# Nanobody variants against a HigA family antitoxin

The target is a HigA family addiction module antidote protein from Advenella, possibly just one domain of it.

Target sequence: MMKNHPHPGELLKANIIETSGVYVTEAAARLGVSRTTLSRLLNGRIGVSPDMALRLEKAGLSNARFWMDLQTNYELSKVDLKNLNHVRSLISK

Starting nanobody: EVQLVESGGGLVQPGGSLRLSCAASGFSVNSEAFIGWVRRAPGKGEELVARMMPLLGYTSYADSVKGRFTISADISKNTAYLQMNSLRVEDTAVYYCAREGFYSRSGGLGTDYWGQGTLVTVSS

The predicted pose of the binder on its target:
Amino acid sequence: MMKNHPHPGELLKANIIETSGVYVTEAAARLGVSRTTLSRLLNGRIGVSPDMALRLEKAGLSNARFWMDLQTNYELSKVDLKNLNHVRSLISK
Amino acid sequence: EVQLVESGGGLVQPGGSLRLSCAASGFSVNSEAFIGWVRRAPGKGEELVARMMPLLGYTSYADSVKGRFTISADISKNTAYLQMNSLRVEDTAVYYCAREGFYSRSGGLGTDYWGQGTLVTVSS
Repeated sequence: MMKNHPHPGELLKANIIETSGVYVTEAAARLGVSRTTLSRLLNGRIGVSPDMALRLEKAGLSNARFWMDLQTNYELSKVDLKNLNHVRSLISK
Repeated sequence: EVQLVESGGGLVQPGGSLRLSCAASGFSVNSEAFIGWVRRAPGKGEELVARMMPLLGYTSYADSVKGRFTISADISKNTAYLQMNSLRVEDTAVYYCAREGFYSRSGGLGTDYWGQGTLVTVSS
């Protein structure tokens, strides 16, 4: 059941704040990004880019494909499939 | 092979407590997978009650159970738990332990894995 997928920032926030106890400013420094960029990601204002996914992997947080998969699942979960009922196949059988 | 075996269901009065267990095998509960609890009541759809990813310290709960239910894991036993407190009649359902298989290296969504379910009945 692929409903209500969390924004990747929710998982990252849980790890930074609740598990590791690292302040956002320090985490941003370790990732080599601005505090503002990281804060926006943690709050769901921006998504995980490939660049950010690779930085997270380098920093030891799983691998880049995991973060990209989370982002993909989140983006797909936001689309209401009922709005697509008129789409017709481009593939002949 | 991935297996999930639930236990701990039963009959309990309103206001009571139960703890459900989910023994996992074939994967680590401390991995890049969500593990959680889904319930299905007669005549109702499925509701994701709680979800966690222990590896990253992530948990989430349905609004209907926040403050009453707690999801947790014992990594050494490879077991997930759902502590259910302040139970209500509307919590009556079959509770399934589930692993979300969003992994896909071939471009599709992964396979969801489900246990057999354990019945929780809340009745006076």

The site combines the target's N-terminal loop, M1 to P6, with mostly helical surface from E10 to T19 and S62 to S77. Numbering runs sequentially along each chain, without an antibody scheme, and all edits are in the binder. Structures and binding outcomes alike are computed, and none has been measured. Each round edits the best design so far, called the reference, and is compared with it.

## Round 1

Q: Briefly, what does E32F do to binding?

A: It greatly impairs predicted binding. In CDR1, E32 hydrogen-bonds to target S62 and rests against target F66. Phenylalanine's bulk and inability to make that bond may explain why the variant cannot be placed reliably.

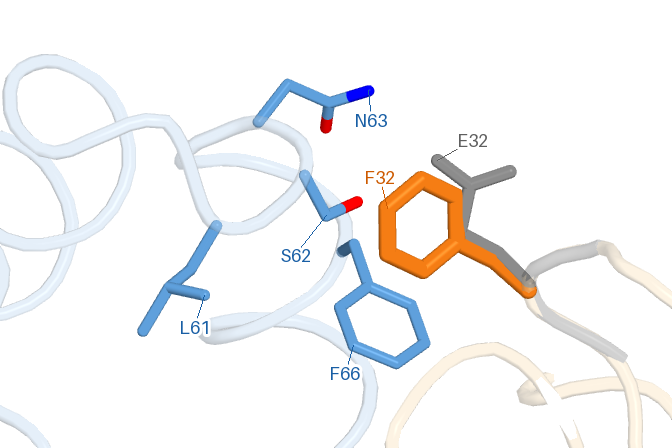
E32F overlaid on the reference pose, with the old side chain gray, the new one orange, and target residues, including S62 and F66, blue. The close-ups each come from a single predicted structure, whose polar contacts are dashed; a bond that most other predictions lack is treated as absent in the text.

## Round 2

Q: Do F34H and R51K strengthen or weaken the complex?

A: They weaken the modelled complex severely. F34 in CDR1 meets target P6, L11 and L70, while R51 in CDR2 hydrogen-bonds to the target N4 backbone. Polar histidine may suit that hydrophobic patch poorly, but the variant's pose is uncertain and neither edit is isolated.

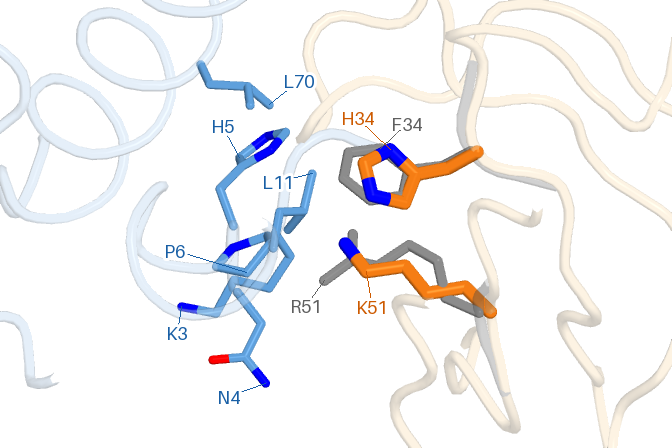
F34H and R51K overlaid on the reference pose near target N4, P6, L11 and L70.

## Round 3

Q: If you try Y58F with D112P, what would you anticipate?

A: A decline in predicted binding. Y58 in CDR2 lies against target P6, E10 and L11, and D112 in CDR3 grazes target M1 and M2. No dependable pose emerges, so either the lost hydroxyl or proline's backbone constraint could be responsible.

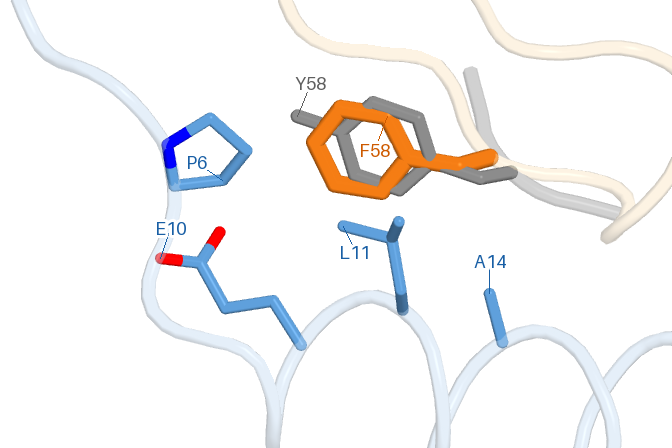
Y58F beside target P6, E10, L11 and A14.

## Round 4

Q: Does the variant with L56H and T111P enhance binding?

A: Yes, predicted binding improves, and both edits enter the reference. In CDR2, L56 contacts target L11, N15 and F66. Histidine keeps the backbone hydrogen bond with target N15, adds hydrogen bonds to target N15 and S62, and sits against target F66 and W67. A polar ring seems suited to this mixed surface. In CDR3, proline meets target M1 and M2 where threonine has no lasting contact, so either edit may contribute.

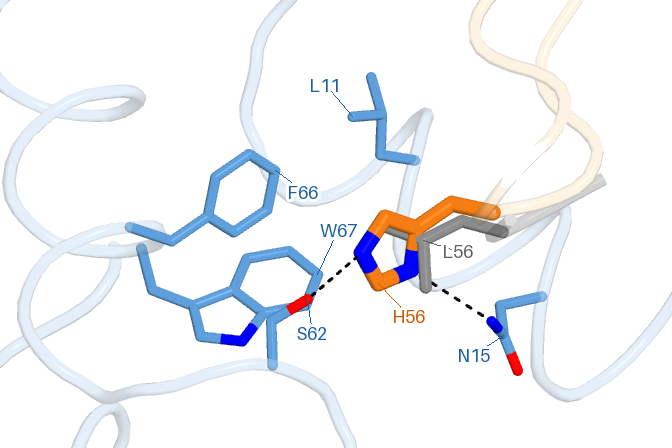
L56H among target L11, N15, S62, F66 and W67.

## Round 5

Q: How is binding affected by H56S with F102M?

A: Very negatively, the prediction says, leaving no trustworthy pose. Serine may be too short to reach H56's partners. Methionine replaces a CDR3 ring that covers target F66, D69 and L70. The two costs cannot be separated.

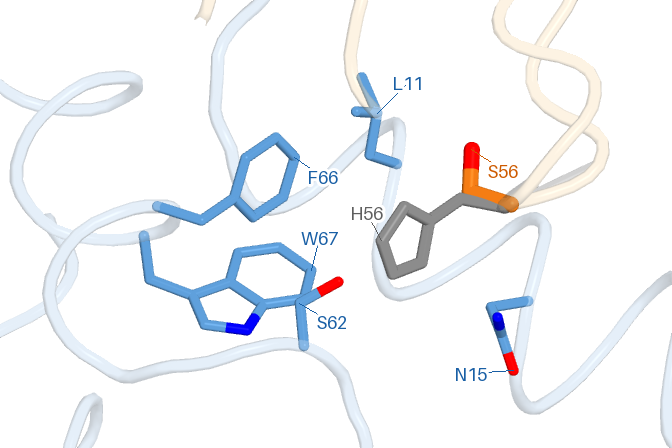
H56S overlaid on the reference pose near target N15, S62, F66 and W67.

## Round 6

Q: Briefly, what do R51K and Y58W do to binding?

A: They improve computed binding, and both are carried forward. K51 keeps arginine's contact with target M2 and bond to the target N4 backbone, adding one to the target K3 backbone. W58 retains tyrosine's contacts, reaches target A14 and hydrogen-bonds to target E10, as suits a larger ring bearing an NH donor. Binder F102 also settles against target N73. Neither edit earns sole credit, though lysine's acceptability here casts suspicion on F34H in round 2.

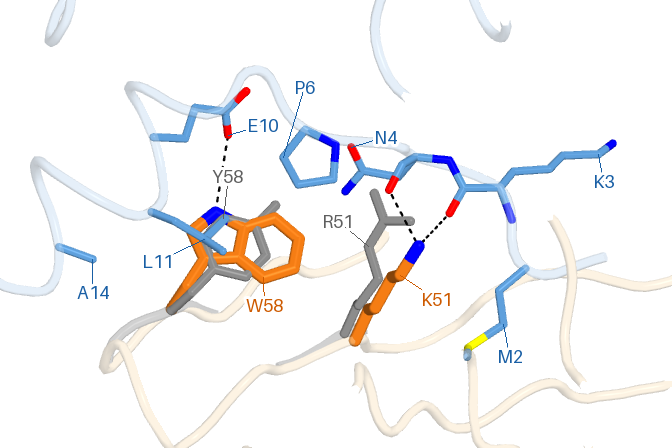
Y58W and R51K with target M2, K3, N4, E10 and A14.

## Round 7

Q: Do E32L and F34L strengthen or weaken the complex?

A: They are predicted to weaken it sharply, and its geometry becomes unreliable. L32 cannot reproduce the side-chain hydrogen bond to target S62, and L34 offers less surface to target P6, L11 and L70. Either loss could matter.

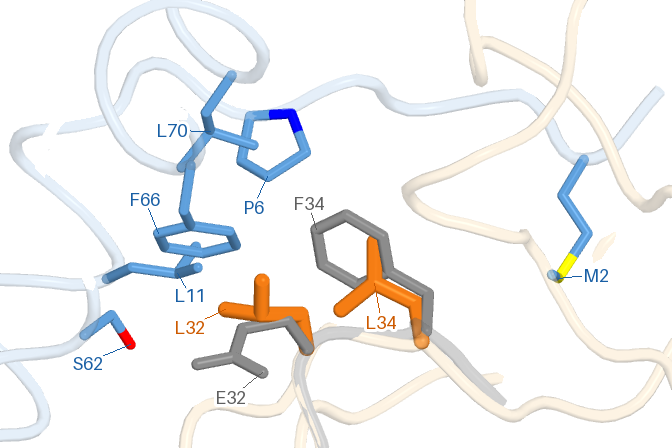
E32L and F34L overlaid on the reference pose near target P6, L11, S62, F66 and L70.

## Round 8

Q: If you try L109F, what would you anticipate?

A: Essentially no change in predicted binding, so leucine stays. In CDR3, L109 touches target N73 and L76, whereas phenylalanine touches target H5, L76 and S77. The exchange appears roughly even.

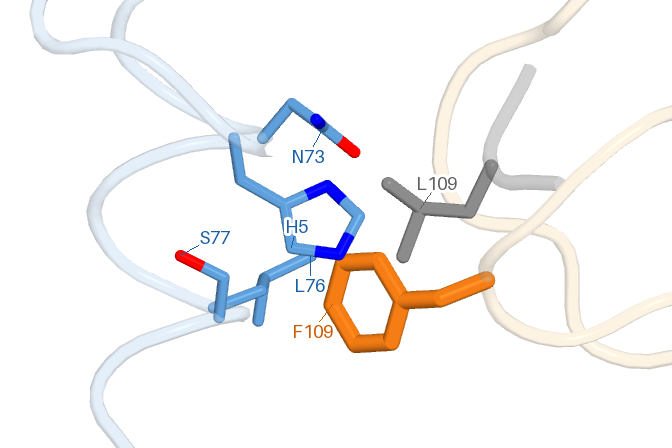
L109F beside target H5, N73, L76 and S77.

## Round 9

Q: Does the F102V variant enhance binding?

A: Yes, it enhances modelled binding and becomes the reference. Valine still meets target F66, D69 and L70, while a hydrogen bond from its backbone replaces packing against target N73. Binder E46 and W114 gain contact with target M1, and binder Y103 with target F66. The smaller side chain may let surrounding residues seat more closely.

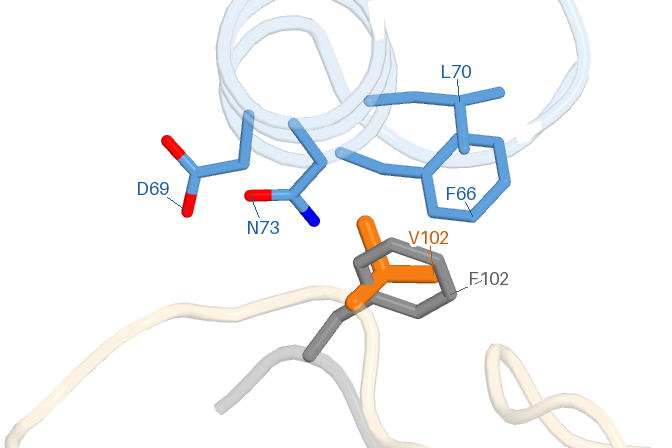
F102V against target F66, D69, L70 and N73.

## Round 10

Q: How is binding affected by E100Y with P111Y?

A: Negatively, with a large predicted loss. In CDR3, E100 touches target M2 and hydrogen-bonds to target H5, while P111 lies against target M1 and M2. Two tyrosines may crowd this loop, though there is no reliable pose to confirm it.

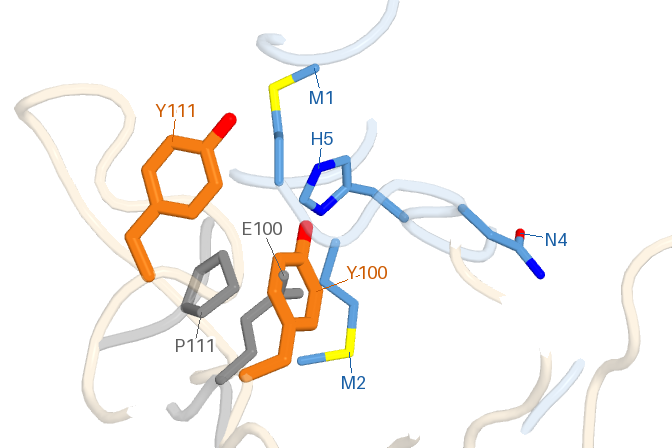
E100Y and P111Y overlaid on the reference pose near target M1, M2, N4 and H5.

## Round 11

Q: Briefly, what does V102K do to binding?

A: It impairs predicted binding. Lysine only brushes target D69, losing contact with target F66 and L70 and the hydrogen bond to target N73. Binder Y103 and L109 also part from target R65 and S77, respectively. Any attraction to the aspartate apparently fails to repay the lost hydrophobic fit.

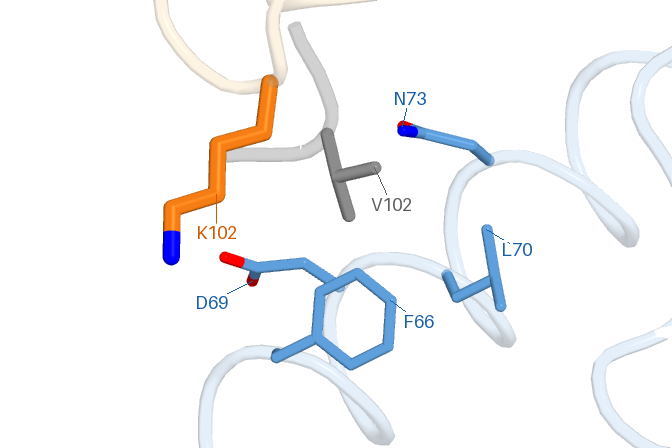
V102K beside target F66, D69, L70 and N73.

## Round 12

Q: Do K51R and P111T strengthen or weaken the complex?

A: They greatly weaken the computed complex, whose pose becomes uncertain. K51 and P111 both hold the target's N-terminal loop, so changing them together may loosen it. Yet the starting design has both arginine and threonine, suggesting that their cost depends on the surrounding residues.

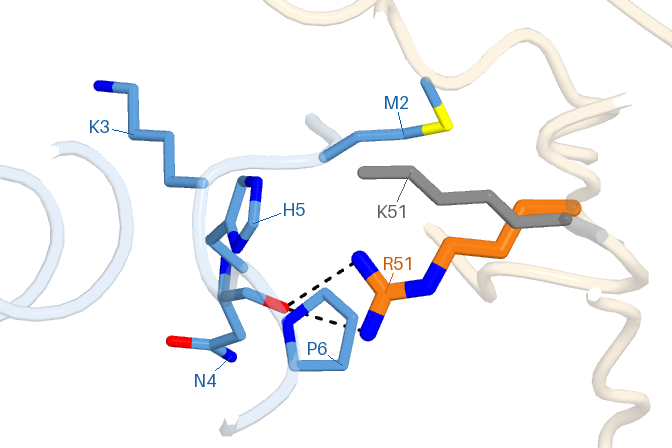
K51R alongside target M2, K3, N4, H5 and P6.

## Round 13

Q: If you try P111A, what would you anticipate?

A: Essentially unchanged predicted binding, and the reference keeps proline. Alanine gives up the packing against target M1 and M2, merely skimming the latter. Those contacts therefore seem dispensable here, hinting that L56H matters more in round 4.

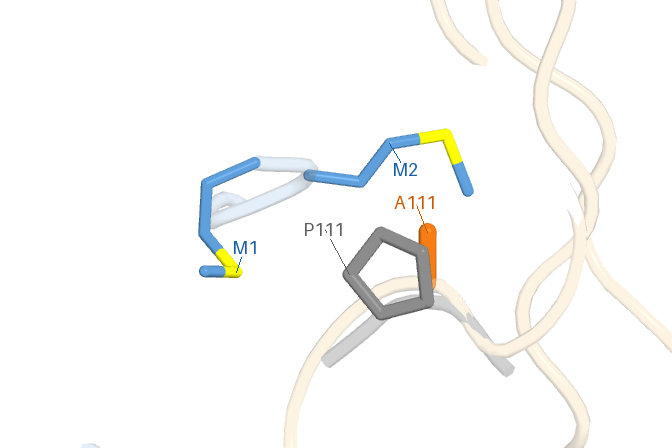
P111A beside target M1 and M2.

## Round 14

Q: Does the variant with K51R and V102P enhance binding?

A: No, it reduces expected binding. Arginine loses lysine's hydrogen bonds to the target K3 and N4 backbone and makes only glancing contacts. Proline retains target F66 and the bond to target N73 but loses target D69 and L70. Binder E46 also releases target M1, and binder W58 releases target N4. Both edits plausibly contribute.

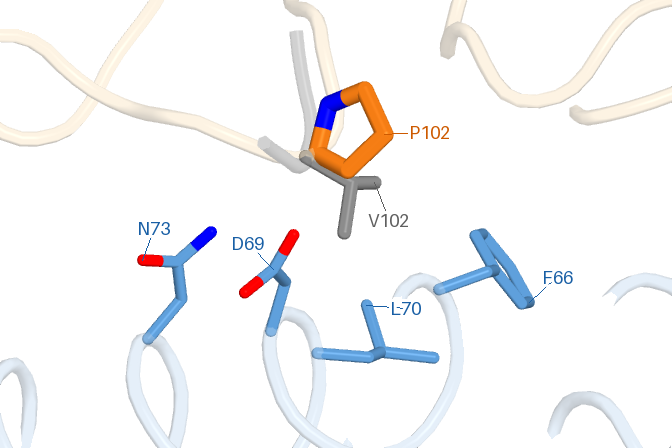
V102P beside target F66, D69, L70 and N73.

## Round 15

Q: How is binding affected by M53D?

A: Very negatively in the prediction, with no dependable placement of the binder. M53 in CDR2 nestles against target L11 and F66. Aspartate is shorter and charged, and burying it against these hydrophobic residues is probably costly.

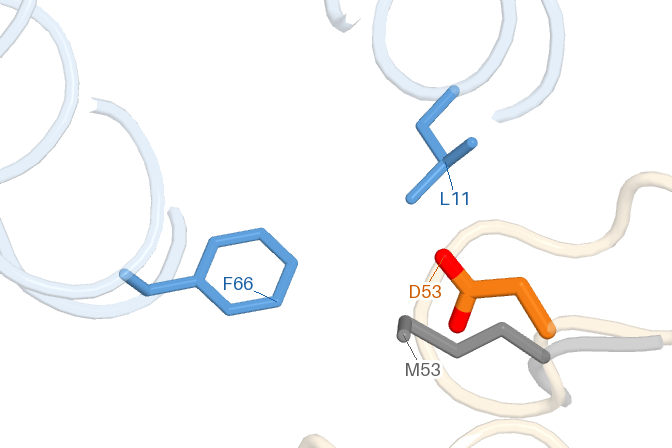
M53D overlaid on the reference pose near target L11 and F66.

## Round 16

Q: Briefly, what does G57H do to binding?

A: It has no appreciable predicted effect, so glycine stays. G57 in CDR2 lightly brushes target A14 and T19, while histidine leans on target N15. That contact seems to add little, perhaps because binder H56 already engages the same residue.

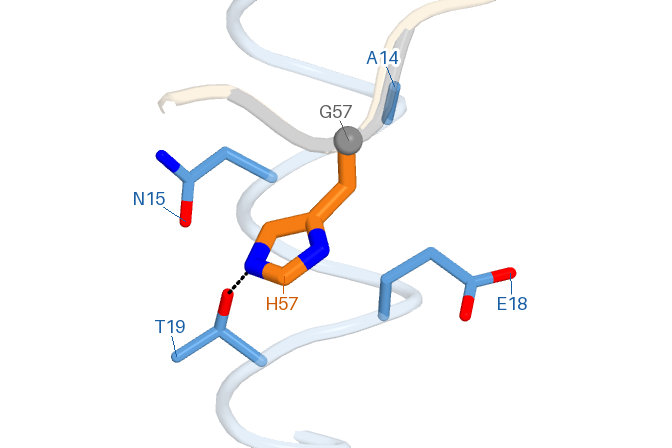
G57H near target A14, N15, E18 and T19.

## The resulting design

The best design is the round 9 variant, carrying R51K, L56H, Y58W, F102V and T111P. Its predicted binding ranks far above the start's, with moderate confidence in the modelled interface.

Final sequence: EVQLVESGGGLVQPGGSLRLSCAASGFSVNSEAFIGWVRRAPGKGEELVAKMMPLHGWTSYADSVKGRFTISADISKNTAYLQMNSLRVEDTAVYYCAREGVYSRSGGLGPDYWGQGTLVTVSS

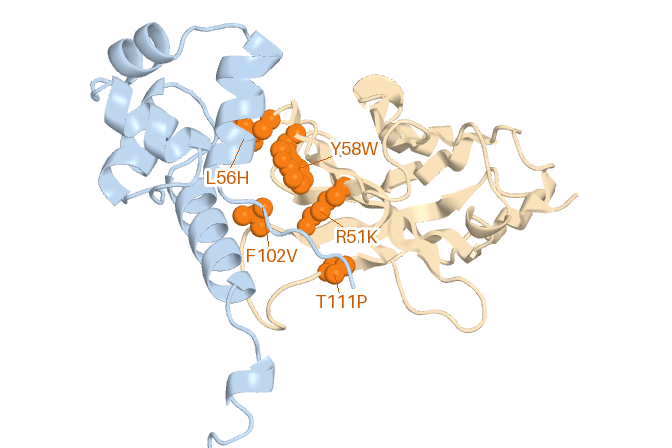
The final complex, with the target pale blue, the binder pale orange, and side chains that differ from the start as orange spheres.

## What this target wants

The predictions favor hydrophobic side chains over target P6, L11, F66 and L70, supplied by binder F34, M53 and a compact V102. Around these, they favor residues that both pack and hydrogen-bond: binder E32 at target S62, binder H56 at target N15 and S62, and binder W58 at target E10. Binder K51 and E100 hold the target's N-terminal loop through hydrogen bonds. Support for F34, K51, H56, W58 and E100 comes only from paired edits and modelled contacts.

Binder positions 57, 109 and 111 tolerate the single edits tried. The predictions disfavor charged replacements such as D53 and K102, hydrophobic replacements for E32, and tyrosines at 100 and 111 together.